# Changes to a nanobody against dephospho-CoA kinase

The target was dephospho-CoA kinase from Flavobacteriales.

Target sequence: MMRIGITGGIGSGKSFVCSIFKDYNFKIYNSDFQAKNILNKNKNVKRLIIAEFGELSYIDNILNTKYISDLIFSNHKKLDKINKIVHPEVFENYNDFLKKNSNYNIVYESALLFDYDNFKKNDYNILITCPENIRIERIMSRDNLEFDEVKSKINSQIDYRKKIDLANYHIQNIDKLETKRIIIEIIEEIILANEKK

Starting nanobody, numbered sequentially along its chain: QVQLVESGGGSVQAGGSLRLSCAASGSTFSDLTMGWYRQAPGKQRELVAAISLSGITNYADFVKGRFTISRDNAKNTVYLQMNSLKPEDTAVYYCKANRLRLGPFISFAVYWGQGTQVTVSS

Structure prediction before any mutation:
Amino acid sequence: MMRIGITGGIGSGKSFVCSIFKDYNFKIYNSDFQAKNILNKNKNVKRLIIAEFGELSYIDNILNTKYISDLIFSNHKKLDKINKIVHPEVFENYNDFLKKNSNYNIVYESALLFDYDNFKKNDYNILITCPENIRIERIMSRDNLEFDEVKSKINSQIDYRKKIDLANYHIQNIDKLETKRIIIEIIEEIILANEKK
Amino acid sequence: QVQLVESGGGSVQAGGSLRLSCAASGSTFSDLTMGWYRQAPGKQRELVAAISLSGITNYADFVKGRFTISRDNAKNTVYLQMNSLKPEDTAVYYCKANRLRLGPFISFAVYWGQGTQVTVSS
């Protein structure tokens, strides 16, 4: 089993790159989606968060991030408490994915890949970037959002340019055909390395 | 990216007052928790005051009621009113913003301003 980390900002083309890996029989774990799904839909996590932080922790079955932020600002103990509720479920979810897919190579997709030490468990880490103007156009079209809304979403993300040195591969996704060619070369190199038993 | 610009620093005699401002741009200000930190030469950066999204405040013990943090969400600005200043308050004052991030780990994205000098002479 080879473990590949993929990261990049909203609109950078991570999904496109992940689809190329999927065509080569890699199994994709989207950590950001699974974490949000656990926070919003896991009944045990929801019960424990409400017990610790109160009923206002959720609005319409979605975590109330403004309320949570108010409760944990300048309070590392409360931040630790919410993470102690969430981490066991996220960890088990990923472990179950690894066990279910033990005969496959896997992709771990995360917007915050380099913010935690778990990227060091991957055999390779790939950073996908894209010029801001192209990202804005993609997000506006995909999500039916206005320019100012998209600009705000982009500006709230970390600066991925500062993470280039942590990645084994950095791909600037401007032209999809060129990106696909580069990704296929990387996949073929990784598969060959894995067949070297 | 959140950009933070401090202003209002300068020199003042002991017992005087200063009002620091920090203007935020590049993100929805109402989603940011804000704070003021300070760093004197040769010392570690330390918390002065923090303010939550709803206006809940937290002060370092050395403030002793002399400083007041406030925010104006309409102007995307956080303030530090500094009264009864002492020479020990001499430092570079930094604005800090935090945004809650959801993911495999719940965390804060952290943004810093470049700082404004406060000098209190006896």

All structures and outcomes here came from a computer model, and none was confirmed by experiment.

## A50->H, L100->V and S107->A

The first variant combined A50->H in CDR2 with L100->V and S107->A in CDR3, and was predicted to be far less likely to bind than the starting design. Originally, A50 lay against the target's F73, L100 rested on the target's T65, I68 and S69, and S107 formed a hydrogen bond with the target's Y116.

Histidine needs more room than alanine, valine has a shorter reach than leucine, and alanine lacks serine's hydroxyl. Any of these could have mattered, but the model could not place the variant reliably. The changes were discarded.

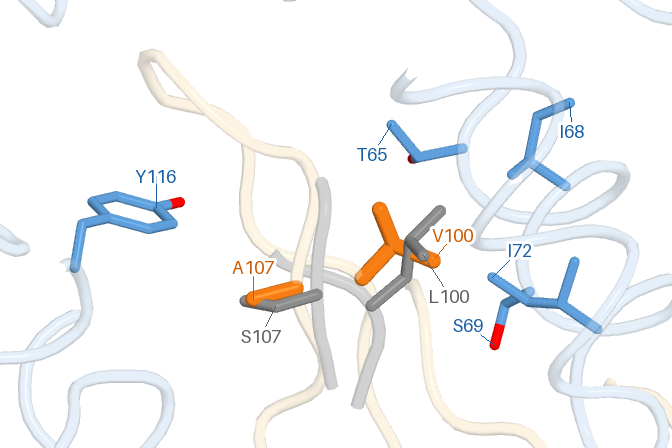
L100->V and S107->A are shown near the target's T65, I68, S69 and Y116, with old side chains in gray, new ones in orange and target residues in blue. Dashes in these pictures mark polar contacts in a single prediction; some don't hold up in repeat predictions, and the text doesn't count them.

## D31->E, S52->W and I106->V

Changing D31->E in CDR1, S52->W in CDR2 and I106->V in CDR3 was predicted to be very harmful. D31 had formed a salt bridge with the target's K66, while S52 hydrogen-bonded to the target's D70 and touched its F73. I106 had nestled against the target's L39, L79 and I82, with a backbone hydrogen bond to N83.

No dependable complex emerged. Tryptophan may have been too large for a serine's place, or valine too short for the hydrophobic patch, but the effects could not be separated. The starting design was kept.

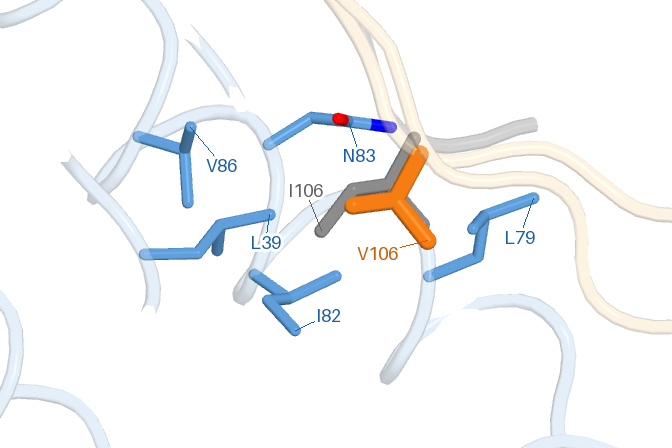
I106->V is shown beside the target's L39, L79, I82 and N83.

## T28->Q, N58->I and Y111->P

With T28->Q in CDR1, N58->I in CDR2 and Y111->P in CDR3, the nanobody was much less likely to bind, by the model. T28 had only grazed the target's S152, and N58 had no lasting contact, whereas Y111 hydrogen-bonded to the backbone of the target's S156.

Proline cannot supply that bond and also restricts the backbone, which made it a plausible culprit. It was not tested alone, however, and the variant's position on the target was uncertain. None of the changes was retained.

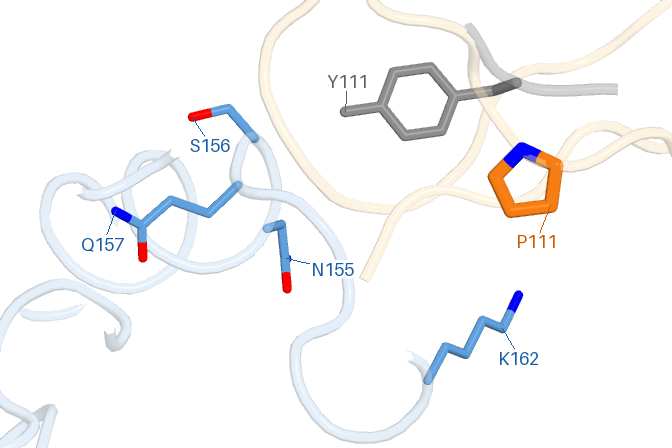
Y111->P is shown near the target's N155, S156 and Q157, with the variant laid onto the earlier design's pose.

## S107->G

On its own, S107->G in CDR3 was predicted to be harmless. The hydrogen bond to the target's Y116 disappeared, and the glycine merely brushed the target's L79. Elsewhere, the nanobody's Q1 gained a contact with the target's K153.

The serine's bond therefore seemed dispensable, perhaps because water can satisfy such polar groups about as well. This also suggested that losing the hydroxyl was not the main trouble in the first variant. With no gain, serine stayed.

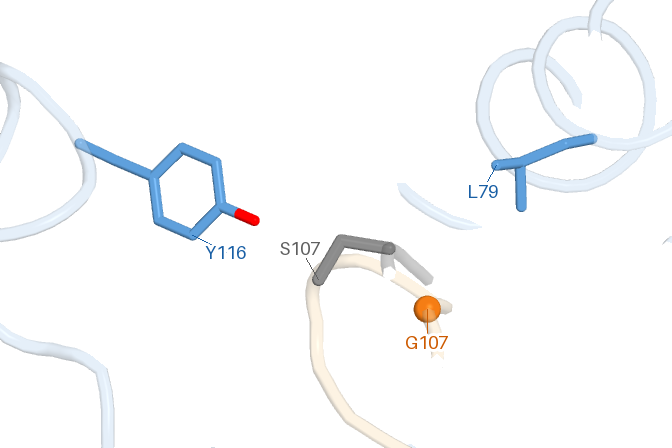
S107->G is shown with the target's L79 and Y116.

## L100->R

The single change L100->R in CDR3 made binding far less likely, by the model. Leucine had covered the target's T65, I68 and S69, and with arginine there was no trustworthy placement of the nanobody.

A long, charged side chain probably fitted poorly on this uncharged patch, where it would lose contact with water without gaining an acidic partner. Because nothing else had changed, the result marked position 100 as sensitive. Leucine was kept.

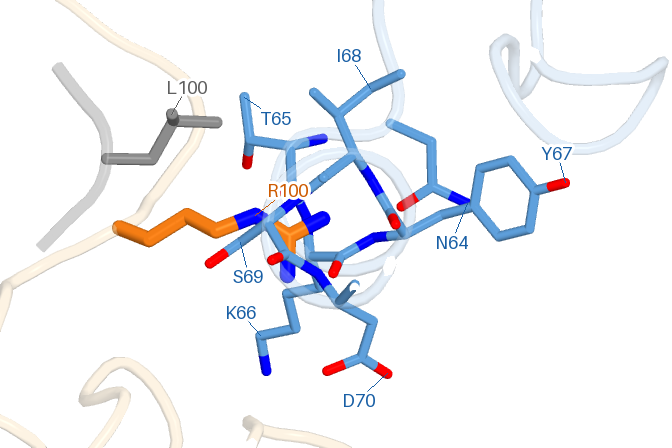
L100->R is shown near the target's T65, I68 and S69, with the variant laid onto the earlier design's pose.

## I51->H

I51->H in CDR2 was predicted to be harmful. Isoleucine had made only glancing contact with the target's F73, and histidine made no consistent contact. The salt bridge between the nanobody's D31 and the target's K66 was also lost.

Such a marginal contact hardly explained the outcome. Position 51 usually points into a nanobody's core, so a polar ring there may have unsettled the neighboring loops. The change was dropped.

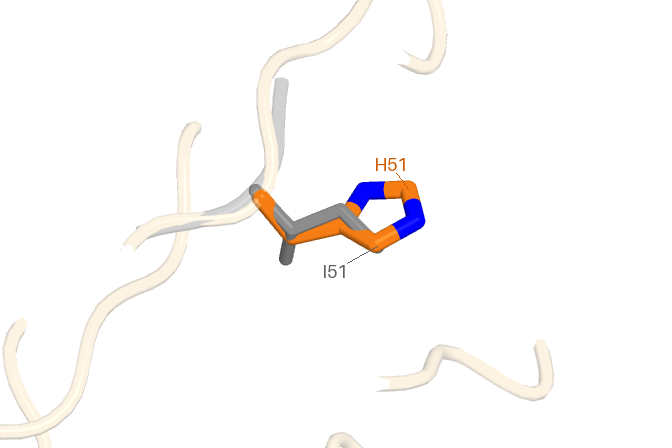
I51->H is shown with the old binder laid onto the new pose and no target residue close enough to be drawn.

## R99->K

The model rated R99->K in CDR3 as harmless. Arginine had leaned on the target's S156, while lysine kept the positive charge but had no regular partner on the target. That contact evidently contributed little, and the starting sequence remained the best design so far.

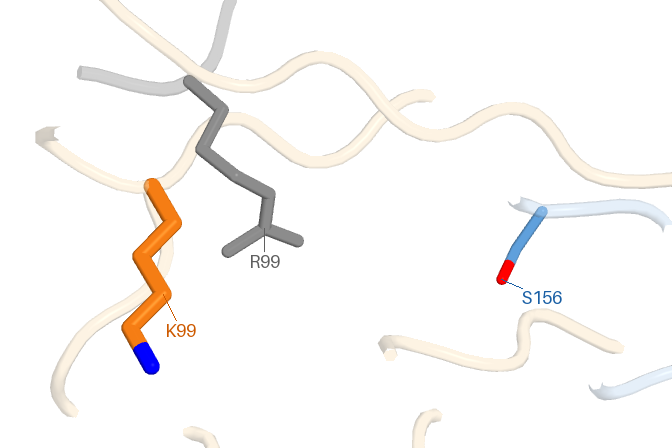
R99->K is shown beside the target's S156.

## D31->N, S52->R and L53->R

A variant carrying D31->N in CDR1 with S52->R and L53->R in CDR2 was predicted to be far less likely to bind. At position 31, the salt bridge to the target's K66 became a hydrogen bond. R52 touched the target's D70 but lost serine's hydrogen bond to it and the contact with the target's F73. R53 kept the contact with K66 and the backbone bond to D70, but no longer packed against D70 as leucine had.

Arginines near an aspartate might look attractive, yet neither formed a salt bridge. The variant also added positive charge near the target's K66, which may have been unfavorable. A new contact between the nanobody's F108 and the target's L79 did not compensate, and all three changes were rejected.

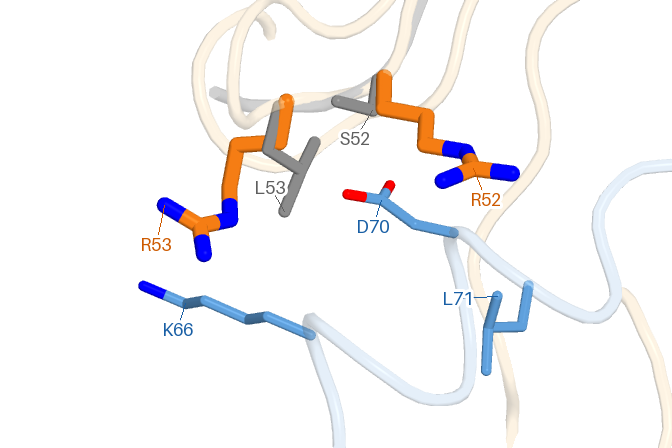
S52->R and L53->R are shown near the target's K66 and D70, with the old binder laid onto the new pose.

## S54->F

S54->F in CDR2 was predicted to be harmless. Serine had hydrogen-bonded to the target's D70 through both its side chain and its backbone. Phenylalanine preserved the backbone bond and laid its ring against the target's K66 and D70.

The new packing may have offset the missing hydroxyl, or the hydroxyl may have mattered little. The change offered no advantage and was not carried forward.

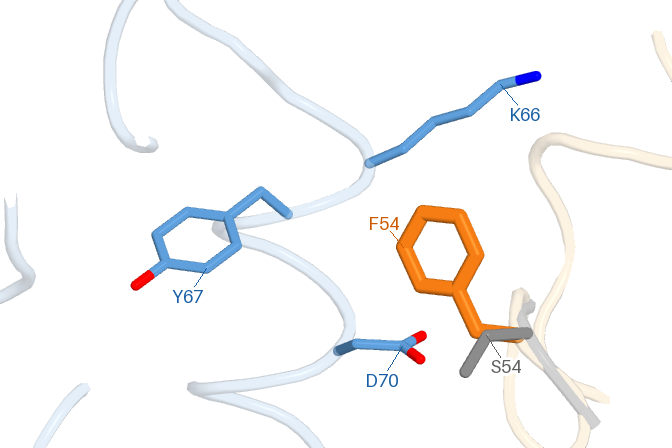
S54->F is shown with the target's K66, Y67 and D70.

## S54->R, L102->R and F108->G

Combining S54->R in CDR2 with L102->R and F108->G in CDR3 was predicted to be severely harmful. S54 had bonded to the target's D70, L102 had sat against the target's L39, L63 and T65, and F108 had covered the target's I72.

The model settled on no convincing arrangement. Since position 54 had already accepted a large residue, suspicion fell more on CDR3, where a charge entered a hydrophobic patch and an aromatic ring was removed. This remained an inference, and the variant was set aside.

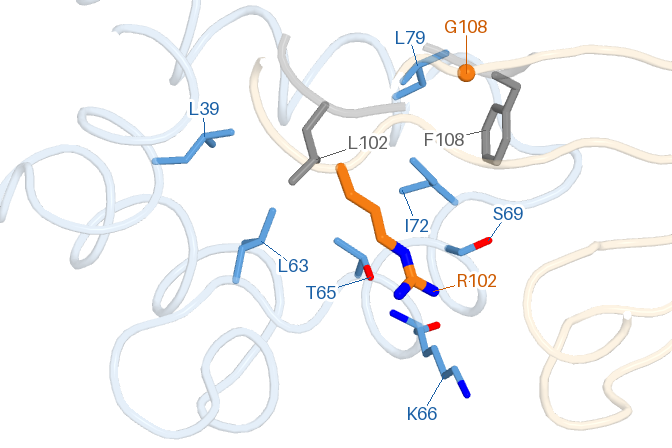
L102->R and F108->G are shown near the target's L39, L63, T65 and I72, with the variant laid onto the earlier design's pose.

## T33->I

T33->I in CDR1 was predicted to be helpful. Both the old and the new side chain packed against the target's F73. Nearby, the nanobody's L53 gained a contact with the target's S69, while its L100 lost one.

Isoleucine keeps threonine's branched shape but replaces the hydroxyl with a larger hydrocarbon group, which probably suited the phenylalanine ring better. The partner stayed the same, and the chemical match appeared to improve. This variant became the best design so far.

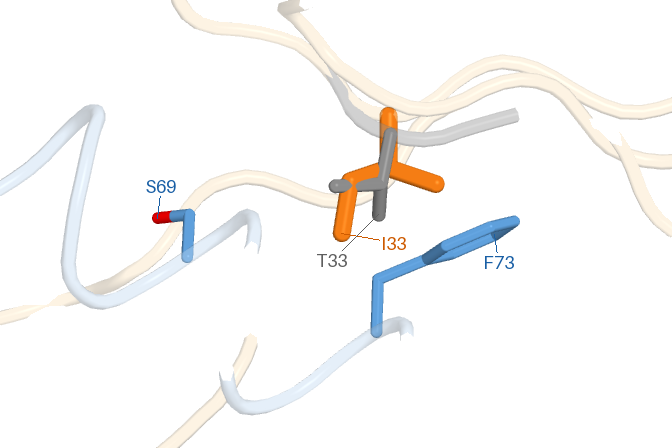
T33->I is shown with the target's S69 and F73.

## I33->Y, T57->L and F105->M

Introducing I33->Y in CDR1, T57->L in CDR2 and F105->M in CDR3 left the nanobody less likely to bind, by the model, than the best design so far. Y33 still met the target's F73, but L57 lost threonine's faint contact with it. M105 retained phenylalanine's contacts with the target's H87 and Y116 and also reached N83.

The nanobody shifted on the target. Its A50 and S52 left F73, and its D31 lost the salt bridge to K66, while its N98 reached F73 and its L100 and F108 reached the target's S69. The bulky tyrosine may have displaced its neighbors, although the other changes could also have been responsible. The design with I33 was retained.

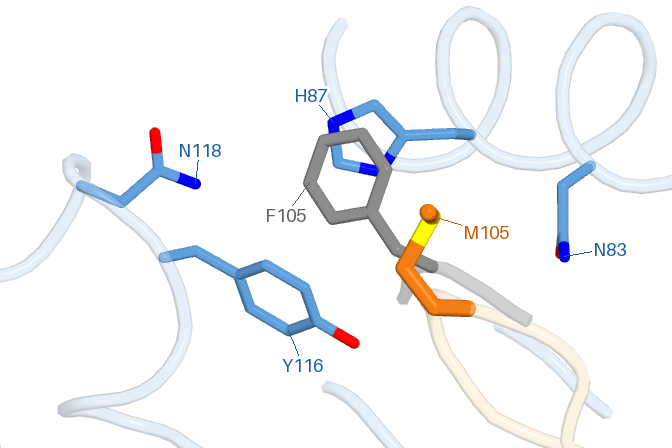
F105->M is shown beside the target's N83, H87 and Y116.

## L100->F

The prediction for L100->F in CDR3 was that it would be harmful. Phenylalanine kept leucine's contacts with the target's T65 and I68 and added S69, which the nanobody's F108 now touched too. However, the nanobody's L53, I56 and L102 lost their contacts with the target's S69, F73 and L63, respectively.

The rigid ring seemed to gain its own contact at its neighbors' expense. Taken with the arginine result, this suggested that the site required a suitable size and shape as well as a nonpolar surface. Leucine again stayed.

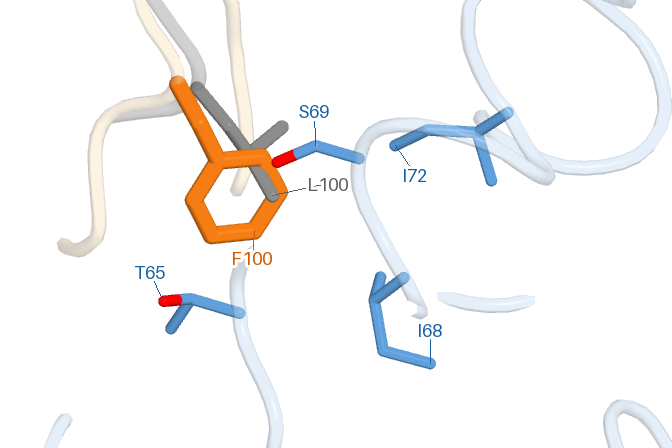
L100->F is shown with the target's T65, I68, S69 and I72.

## I51->P, G103->S and I106->L

I51->P in CDR2, together with G103->S and I106->L in CDR3, was predicted to do great harm. I51 had skimmed the target's F73, G103 had lightly touched the target's D32 and A35, and I106 had rested on the target's L39, L79 and I82.

The resulting complex was too uncertain to interpret. Proline can disrupt a strand, serine cannot adopt every backbone angle open to glycine, and leucine branches differently from isoleucine. No single cause could be identified, and the changes were abandoned.

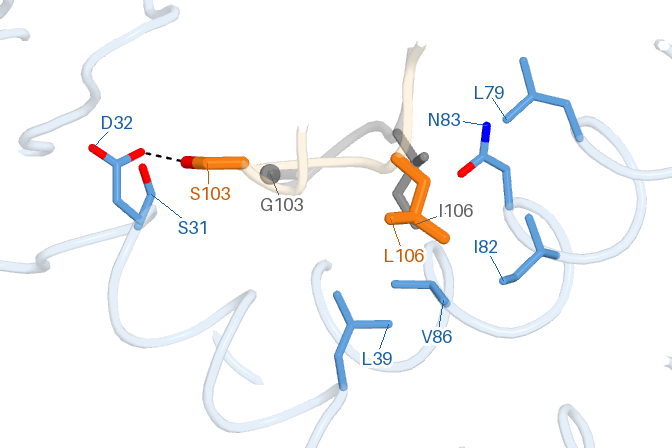
G103->S and I106->L are shown near the target's S31, D32, L39, L79 and I82.

## N98->D, R101->Y and A109->L

The CDR3 changes N98->D, R101->Y and A109->L were together predicted to be helpful. Position 98 had no sustained target contact before or after. R101 had touched the target's L112 and I158 and formed a salt bridge with its D115. Tyrosine gave up D115 and I158, stayed against L112, and hydrogen-bonded to the target's D32. L109 reached the target's I158, where alanine had made no steady contact.

Tyrosine's ring and hydroxyl plausibly suited a site with both nonpolar and acidic neighbors, while leucine covered the hydrophobic residue that arginine had left. No change could be credited individually. All three were carried forward with I33 as the best design so far.

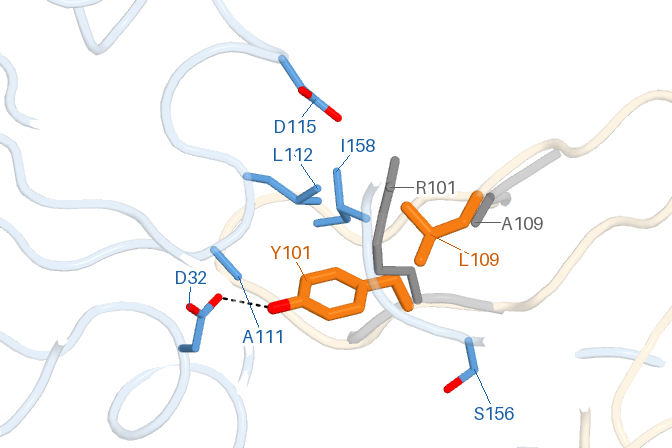
R101->Y and A109->L are shown with the target's D32, L112, D115 and I158.

## S54->L

S54->L in CDR2 was harmless, according to the model. Leucine kept the backbone hydrogen bond to the target's D70 and replaced the side-chain bond with packing. The nanobody's S30 gained a hydrogen bond to the target's K66, while its I106 and F108 lost contact with the target's L79.

As with phenylalanine, the position tolerated a larger nonpolar residue, perhaps because the backbone bond survived. Serine was left in place.

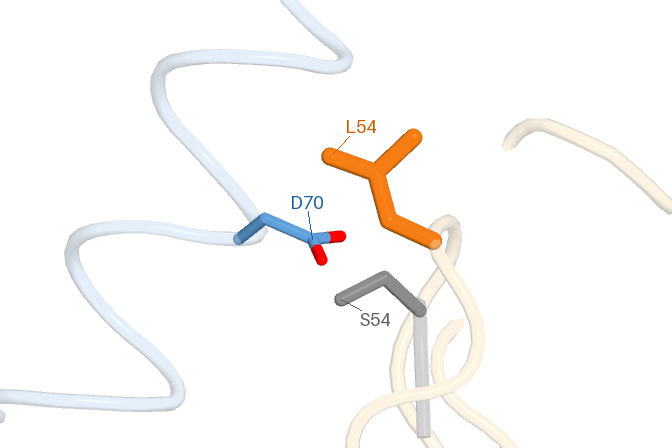
S54->L is shown beside the target's D70.

## The resulting design

The best design overall carried T33->I, N98->D, R101->Y and A109->L. By the model, it was far more likely to bind than the starting nanobody, although its interface was predicted with only moderate confidence.

Final sequence: QVQLVESGGGSVQAGGSLRLSCAASGSTFSDLIMGWYRQAPGKQRELVAAISLSGITNYADFVKGRFTISRDNAKNTVYLQMNSLKPEDTAVYYCKADRLYLGPFISFLVYWGQGTQVTVSS

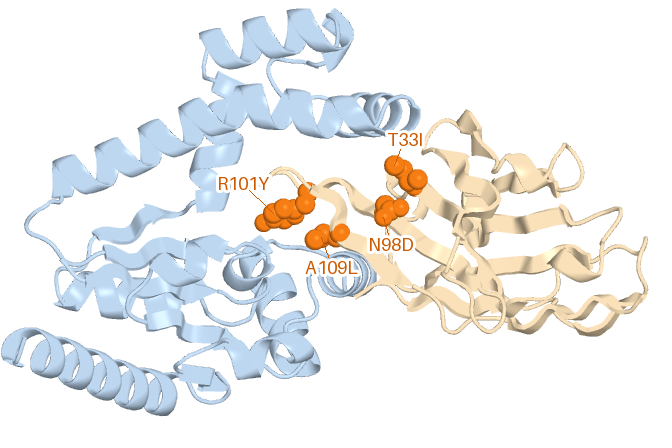
The final complex is shown with the target in pale blue, the nanobody in pale orange and the side chains that differ from the start as orange spheres.

## What the target asked of a binder

The predictions favored nonpolar side chains of well-matched size. Around the target's F73, this meant isoleucine at nanobody position 33, accompanied by A50, S52, I56 and N58. On the target's T65, I68 and S69, leucine at position 100 was preferred to arginine or phenylalanine. The nanobody's L102, F105, I106 and F108 covered further surface, including the target's L39, L63, I72, L79, I82 and Y116, though none was changed alone. Tyrosine at 101 and leucine at 109, facing the target's D32, L112 and I158, were favored as a set with D98.

The favored design also kept polar links from the nanobody's D31 to the target's K66, from CDR2 to the target's D70, and from Y111 to the target's S156 backbone. Positions 54, 99 and 107 tolerated the single changes tried, without predicted gain. The predictions argued against charge or extra bulk at position 100 and histidine at 51. Less directly, because the evidence came from combined changes, they discouraged large residues at 33 and 52, arginine at 53 and 102, proline at 51 and 111, and trimming the hydrophobic side chains of CDR3.